# Tuning a minibinder against the exonuclease VII small subunit

The target is the small subunit of exodeoxyribonuclease 7 from Methylacidiphilum.

Target sequence: MSQIDKQSGGEKEMRFEEAFKKLQEIVNSLESGQMPLEDLLQKYEEGRRLLKICDEKLNEAEQRIIVLSAKQDNGGGAKEN

Starting design: SPSSSSSASAALRRLLRLARRFLAGEFSRLSPADEEEFRRIPEEVEDSDAPEELKEAVREVASAKDPRARGEGLAKVLEALR

Backbone model:
């Protein structure tokens, strides 16, 4: 079958909801548990990656809104010709 | 007028920037003013031509009582904006 990593296309497959849930689990672990330094470092690195994914998704959505808003403003006011 | 669409766009941008601050503060940095803004933004979206699905998602973010519920609502906002 086509199970050969078509589903593991990297960060483009992970949705905001999944990344956020995993990030929240990491934060909870860091607040409530004692853990060996090795585990702490690994969770910190994973948390940074998940945070970047979440932030990137939010930024992409804002960028689309900015572009749409700029086109509306230019069409309404700055039409000279 | 594009005022309805422009108003929703401004409100959604504020929501997304507020959400990024929420993330940067590790879920615990929202001031009472930021919490109030999460509640006020949906009114601007409700008054717009936004799809009902987006309005529901924005309302879910506004009524969230904990970070998990807020994140689930944000995920729905992003899905509706695709």
């Amino acid at each position: 079958m086509s199970q050969i990593d078509k589903q593991s296309g990297g960060e483009k497959e992970m949705r905001f909801e999944e990344a956020f849930k995993k990030l929240q689990e990491i934060v909870n672990s860091l607040e409530s548990g004692q853990m060996p330094l090795e585990d702490l470092l690994q969770k910190y690195e994973e948390g940074r990656r998940l945070l970047k994914i979440c932030d990137e998704k939010l930024n992409e959505a804002e960028q689309r809104i900015i572009v749409l808003s700029a086109k509306q403003d230019n069409g309404g006011g700055a039409k000279e010709n | 007028s594009p005022s309805s669409s422009s108003s929703a766009s401004a409100a959604l941008r504020r929501l997304l920037r507020l959400a990024r601050r929420f993330l940067a503060g590790e879920f615990s940095r929202l001031s009472p003013a930021d919490e109030e803004e999460f509640r006020r933004i949906p009114e601007e979206v409700e008054d717009s031509d936004a799809p009902e699905e987006l309005k529901e998602a924005v309302r879910e973010v506004a009524s969230a009582k904990d970070p998990r519920a807020r994140g689930e609502g944000l995920a729905k906002v992003l899905e509706a904006l695709r």

The starting design is a helical minibinder of 82 residues, and it has no well-defined position on the target. All structures and outcomes here are computed predictions, with nothing measured at the bench. Each design is built from the working design, the best so far, and compared with it. Mutations are always in the binder.

## 1. Positions 20, 23 and 78

Arginine 20 to lysine and leucine 23 to phenylalanine alter helix 1, while leucine 78 to histidine alters helix 4. None of the old residues has an identifiable partner. The design comes out behind in the prediction. It too lacks a reliable placement, so contacts offer no explanation.

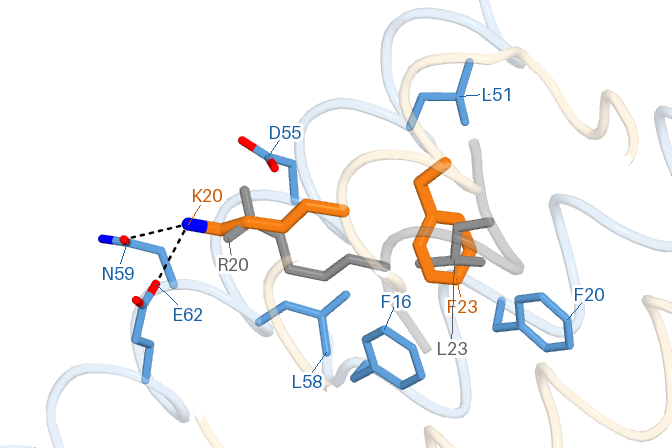
Leucine 23 to phenylalanine and arginine 20 to lysine near target Phe20, Asp55 and Leu58, with old side chains gray, new ones orange and target residues blue. These views use one predicted model apiece and draw its polar contacts as dashes; the discussion ignores those that don't recur across predictions.

## 2. Positions 12 and 20

Leucine 12 to arginine puts a positive charge in helix 1, alongside arginine 20 to lysine. Neither site has known contacts yet. This pair is inferior by the score, and the binder remains unplaced.

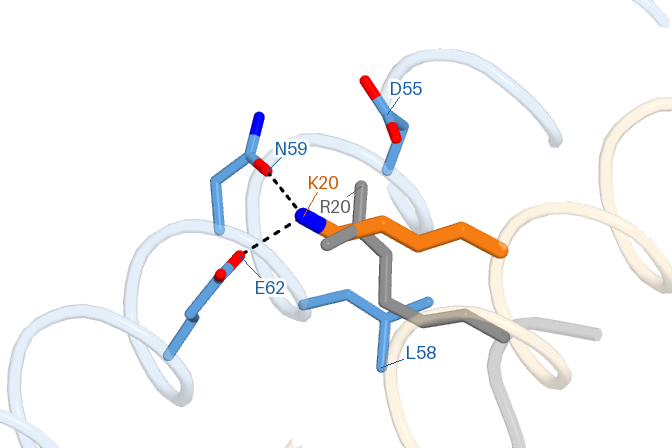
Arginine 20 to lysine, with target Asp55, Leu58, Asn59 and Glu62.

## 3. Positions 12 and 20 again

Leucine 12 to aspartate tries the opposite charge at the same unplaced sites, again with arginine 20 to lysine. The mutations are expected to hurt. No defined interface emerges, and since all three designs so far share Lys20, we cannot separate its effect from the others.

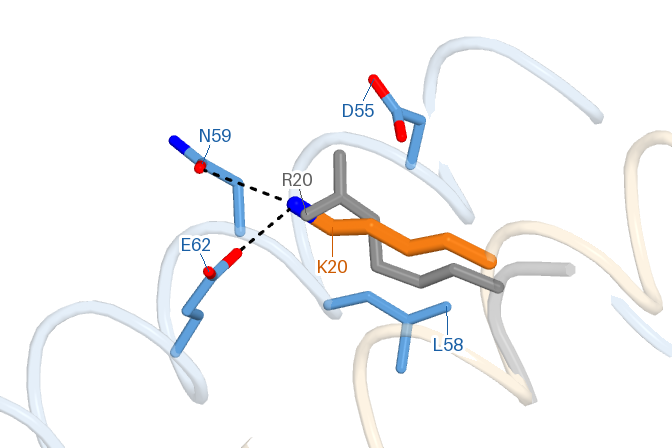
Arginine 20 to lysine beside target Asp55, Asn59 and Glu62.

## 4. Positions 6, 16 and 67

Serine 6 to aspartate and leucine 16 to tryptophan add charge and bulk to helix 1, and proline 67 to alanine frees the backbone in helix 4. The originals have no established contacts. A weaker binder is expected, and its position is too uncertain to say why.

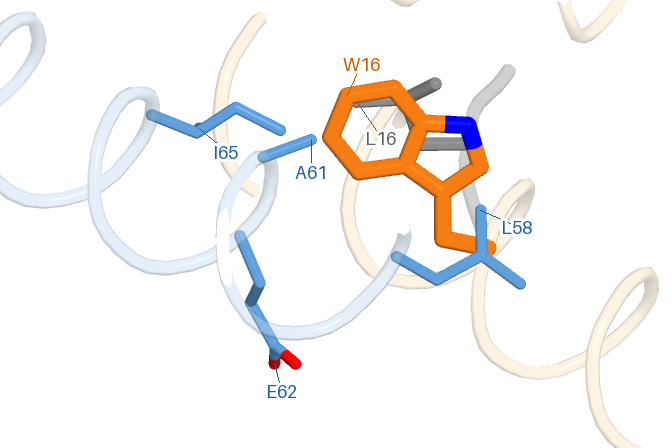
Leucine 16 to tryptophan, with target Leu58, Ala61, Glu62 and Ile65.

## 5. Positions 22, 27 and 71

Phenylalanine 22 to alanine in helix 1 and phenylalanine 27 to leucine in the following loop remove two rings, while glycine 71 to isoleucine enlarges helix 4. None has an assigned partner. The prediction puts this design behind, still without a settled binding mode.

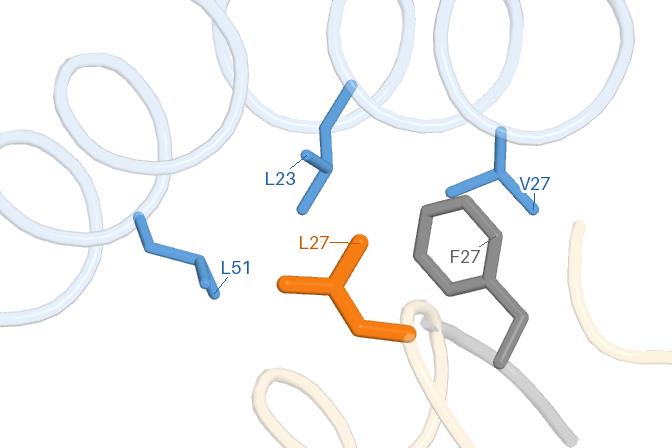
Phenylalanine 27 to leucine, superimposed near target Leu23, Val27 and Leu51.

## 6. Position 4

Serine 4 to leucine replaces a small polar residue, with no defined contacts, in the N-terminal loop. It is expected to enhance affinity, and this becomes the working design.

The binder now sits in a definite place. Leu4 packs against target Ile65 and Leu68 and makes a backbone-to-backbone hydrogen bond with Leu68. Leucine probably covers this hydrophobic patch as serine cannot, anchoring the tail. Binder helices 1 and 4 also lie against the target.

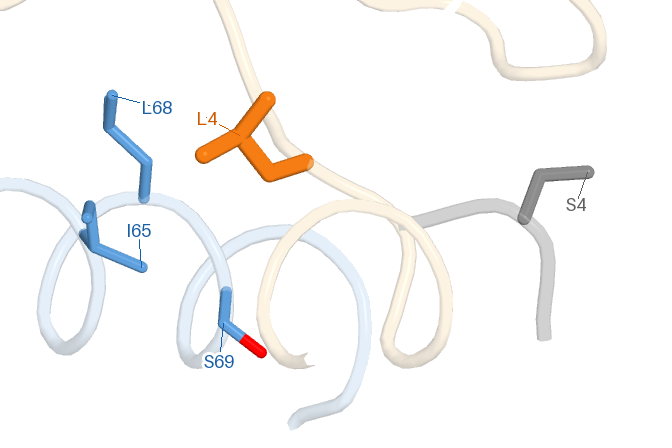
Serine 4 to leucine, superimposed beside target Ile65, Leu68 and Ser69.

## 7. Positions 20 and 81

The mutations are arginine 20 to threonine and leucine 81 to tryptophan. Binder Arg20 forms a salt bridge with target Asp55, hydrogen-bonds to Asn59 and lies against Leu58. Binder Leu81 touches target Ile65 and has a backbone hydrogen bond to Arg64.

The design is far inferior by the score and loses its defined placement. Threonine has neither arginine's reach nor its charge, and tryptophan may be too bulky, but either could be responsible.

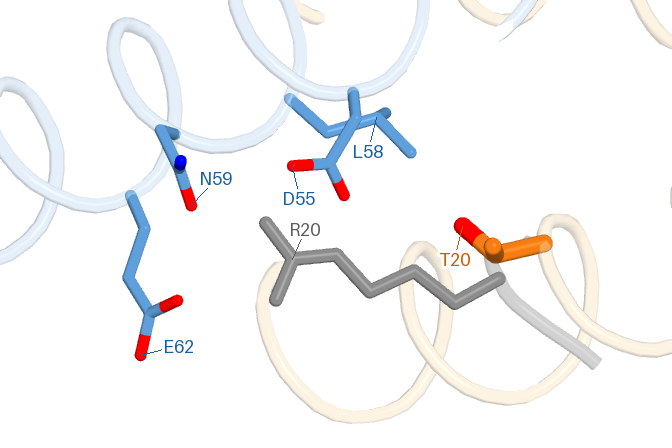
Arginine 20 to threonine, superimposed near target Asp55, Leu58, Asn59 and Glu62.

## 8. Positions 3, 27 and 75

This design combines serine 3 to tyrosine, phenylalanine 27 to isoleucine and alanine 75 to phenylalanine. On the target, the serine touches Lys71 and Gln72, the phenylalanine Leu23 and Val27, and the alanine Glu17.

A much weaker binder is expected, and the docking becomes uncertain. Rings may crowd the two sites that held small residues, though neither is tested alone.

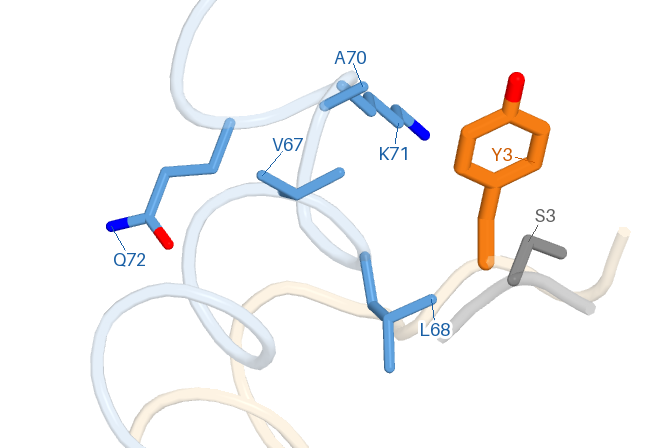
Serine 3 to tyrosine, with target Leu68, Lys71 and Gln72.

## 9. Position 74

Leucine 74 to lysine changes a helix 4 residue that rests against target Phe16. The mutation is expected to reduce affinity sharply. No reliable interface remains, plausibly because a charged group is costly to bury where leucine made a nonpolar contact.

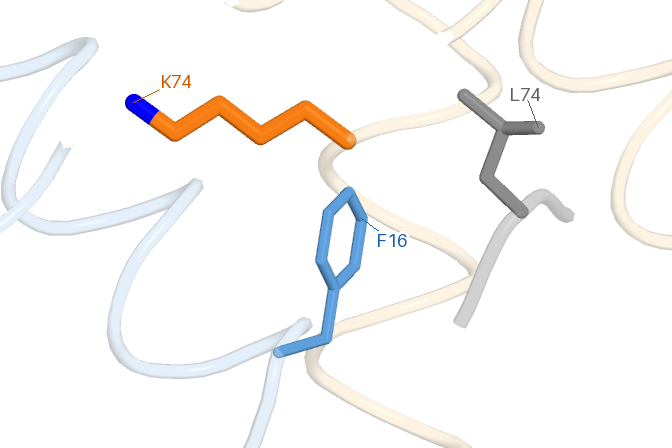
Leucine 74 to lysine, superimposed beside target Phe16.

## 10. Position 22

Phenylalanine 22 to valine shortens a helix 1 side chain that meets target Phe20. The design comes out behind in the prediction. Val22 finds no lasting partner, and binder Ala19 loses touch with target Leu58. Valine is probably too short to replace the contact between the two rings.

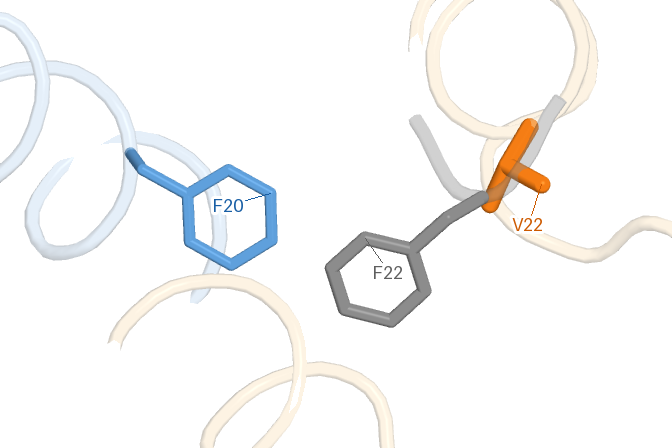
Phenylalanine 22 to valine, with target Phe20.

## 11. Positions 12, 49 and 79

Here we have leucine 12 to threonine, aspartate 49 to leucine and glutamate 79 to leucine. Binder Leu12 leans on target Ile65, binder Asp49 grazes target Gln72, and binder Glu79 forms a salt bridge with target Arg15.

Together they are expected to hurt badly, and the binder's position dissolves. Giving up both hydrophobic surface and a charge pair could account for this.

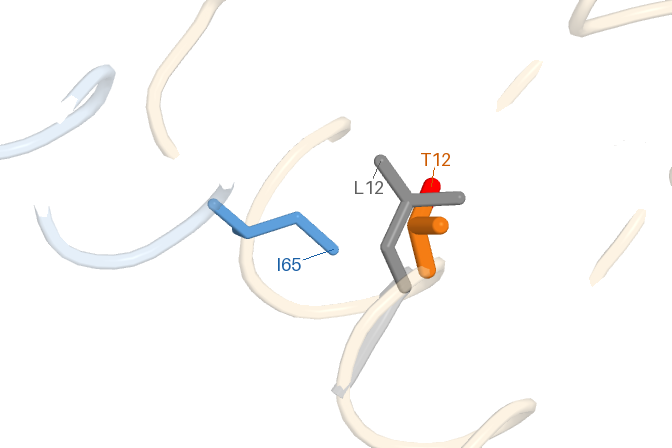
Leucine 12 to threonine, with target Ile65.

## 12. Positions 20, 22 and 68

Arginine 20 to glutamate comes with phenylalanine 22 to leucine and arginine 68 to asparagine. On the target, the first site engages Asp55, Leu58 and Asn59, the second contacts Phe20, and the third only brushes Phe20 and Gln24.

The result falls far behind in the prediction, with no dependable placement. Glutamate would face the like charge of target Asp55, a reasonable suspect, although the other mutations may contribute.

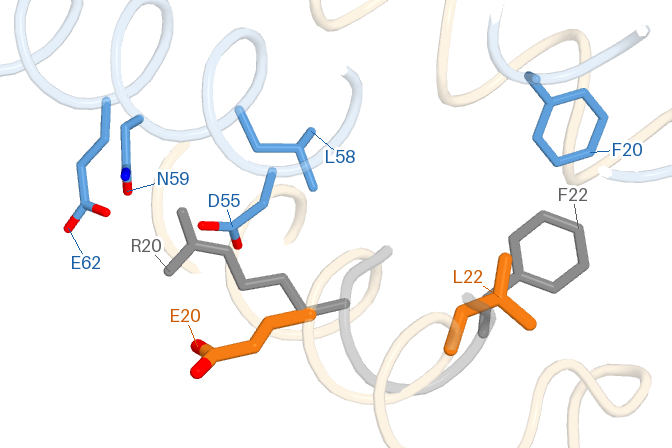
Arginine 20 to glutamate and phenylalanine 22 to leucine, superimposed near target Phe20, Asp55 and Glu62.

## 13. Positions 3, 4 and 71

Serine 3 to asparagine and leucine 4 to tyrosine change the tail, which lies along target Ile65, Leu68, Lys71 and Gln72. Glycine 71 to methionine enlarges a site that just reaches target Phe16 and Phe20.

Affinity is expected to drop steeply, and the interface is no longer defined. Tyrosine may fit the leucine's patch poorly, or methionine may lack room.

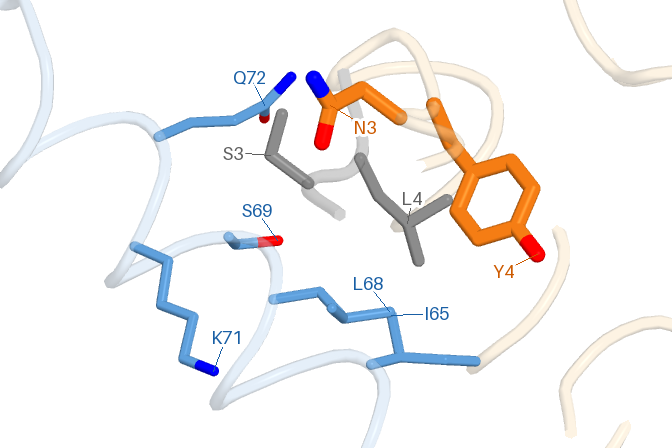
Leucine 4 to tyrosine and serine 3 to asparagine, with target Ile65, Leu68, Lys71 and Gln72.

## 14. Position 19

Alanine 19 to valine adds two methyl groups to a helix 1 residue touching target Leu58. This design is inferior by the score, and its placement turns unreliable. The space may be tight, and valine's branched side chain also suits a helix less well.

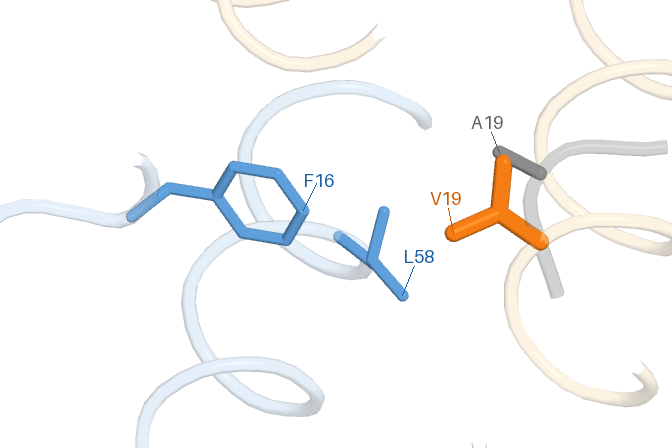
Alanine 19 to valine, with target Phe16 and Leu58.

## 15. Positions 13, 78 and 82

The mutations are arginine 13 to lysine, leucine 78 to valine and arginine 82 to methionine. Binder Arg13 pairs with target Glu62 and touches Ile65. Binder Leu78 nestles among target Phe16, Lys57, Leu58 and Ala61, and binder Arg82 has a backbone hydrogen bond to target Arg64.

The prediction is essentially level, so the working design stays. Lys13 keeps only target Ile65, Val78 keeps only Phe16, and Met82 skims Glu60. Binder Leu74 also loses target Phe16. The contacts do not explain why these losses cost so little.

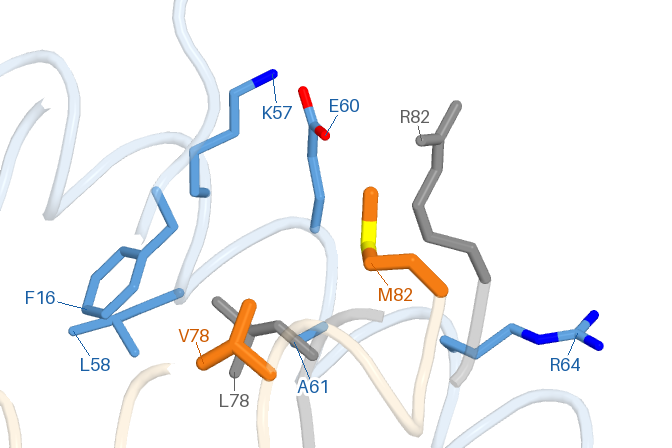
Leucine 78 to valine and arginine 82 to methionine, with target Phe16, Leu58, Glu60 and Arg64.

## 16. Positions 3 and 22

Serine 3 to proline changes the residue beside target Lys71 and Gln72, and phenylalanine 22 to tryptophan changes the ring against target Phe20. The pair is expected to give a stronger binder, and both mutations join the working design.

Each keeps its partners. Binder Ser1, Arg20 and Leu23 gain packing with target Leu68, Asn59 and Leu51, respectively. Binder Arg13 loses its salt bridge to target Glu62, and binder Ala19 its contact with target Leu58. Proline may stiffen the tail and tryptophan may offer a broader face, but the credit cannot be divided.

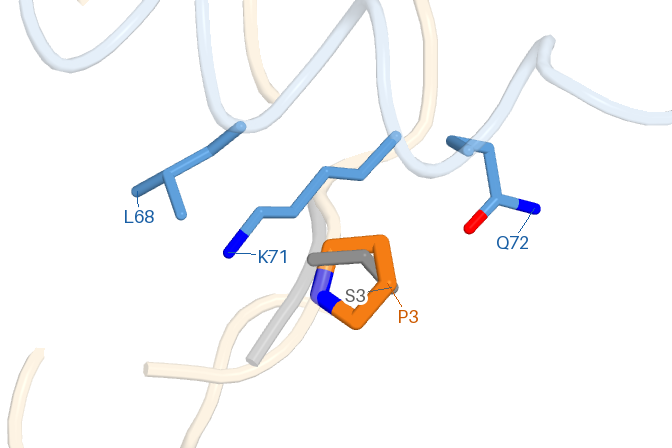
Serine 3 to proline, with target Leu68, Lys71 and Gln72.

## 17. Position 26

Glutamate 26 to valine alters a residue in the loop after helix 1 with no persistent target contact. The design is markedly inferior by the score. Valine makes no steady contact either, so the interface gives no explanation. An effect on the loop's shape is one possibility.

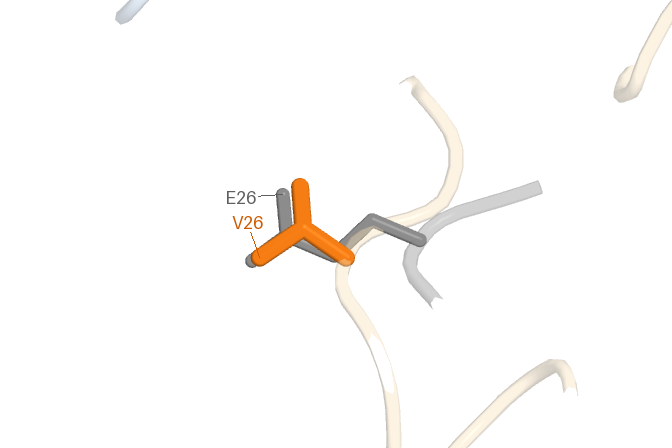
Glutamate 26 to valine, with no target residue near enough to draw.

## 18. Positions 23, 27 and 29

Leucine 23 to valine, phenylalanine 27 to alanine and arginine 29 to proline remodel helix 1 and its following loop. On the target, the leucine touches Phe20, Leu51, Cys54 and Leu58, the phenylalanine touches Phe20 and Leu23, and the arginine has no steady partner.

The design comes out ahead in the prediction, and all three mutations are kept. Val23 retains only target Leu58, Ala27 only target Phe20, and Pro29 stays clear. Binder Ala19 regains target Leu58. Binder Leu4 and Ser5 add backbone hydrogen bonds to target Gln72, while binder Pro3 leaves target Lys71. Smaller side chains and a stiffer loop may let the binder seat better, though no mutation is isolated.

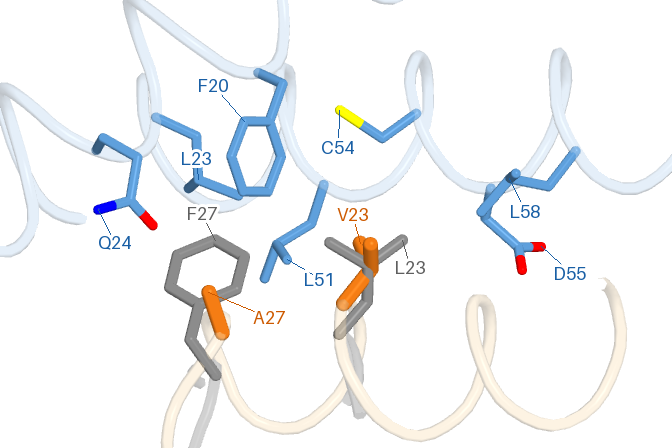
Leucine 23 to valine and phenylalanine 27 to alanine, with target Phe20, Leu23, Leu51 and Leu58.

## The resulting design and what the target wants

Design 18 is the best overall, far superior to the start by the score and with a confidently predicted interface. It carries Pro3, Leu4, Trp22, Val23, Ala27 and Pro29.

Final sequence: SPPLSSSASAALRRLLRLARRWVAGEASPLSPADEEEFRRIPEEVEDSDAPEELKEAVREVASAKDPRARGEGLAKVLEALR

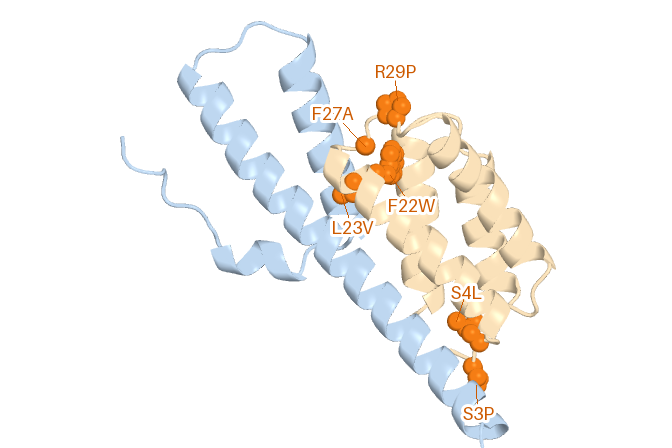
The final complex, with the target pale blue, the binder pale orange and side chains that differ from the start as orange spheres.

The predictions favor covering the target's hydrophobic surface with well-sized nonpolar side chains. Single mutations give the clearest evidence: binder position 4 prefers leucine to serine against target Ile65 and Leu68, position 74 prefers leucine to lysine against target Phe16, and position 19 prefers alanine to valine beside target Leu58. Position 22 appears to need a large aromatic against target Phe20. Binder leucines 12, 16 and 81 also surround target Ile65, while binder positions 23, 27 and 78 tolerate smaller residues in the combinations tried.

Complementary charges accompany this packing. Binder Arg20 pairs with target Asp55 and Glu62, binder Arg17 with target Glu62, and binder Glu79 with target Arg15, although none is tested alone. Binder Arg68 remains near the like charge of target Lys21.

The predictions argue against putting a charge next to target Phe16, shrinking the binder's ring at 22, or replacing binder Glu26 with valine. More tentatively, they favor keeping binder Arg20 and avoiding bulk at binder positions 71 and 75.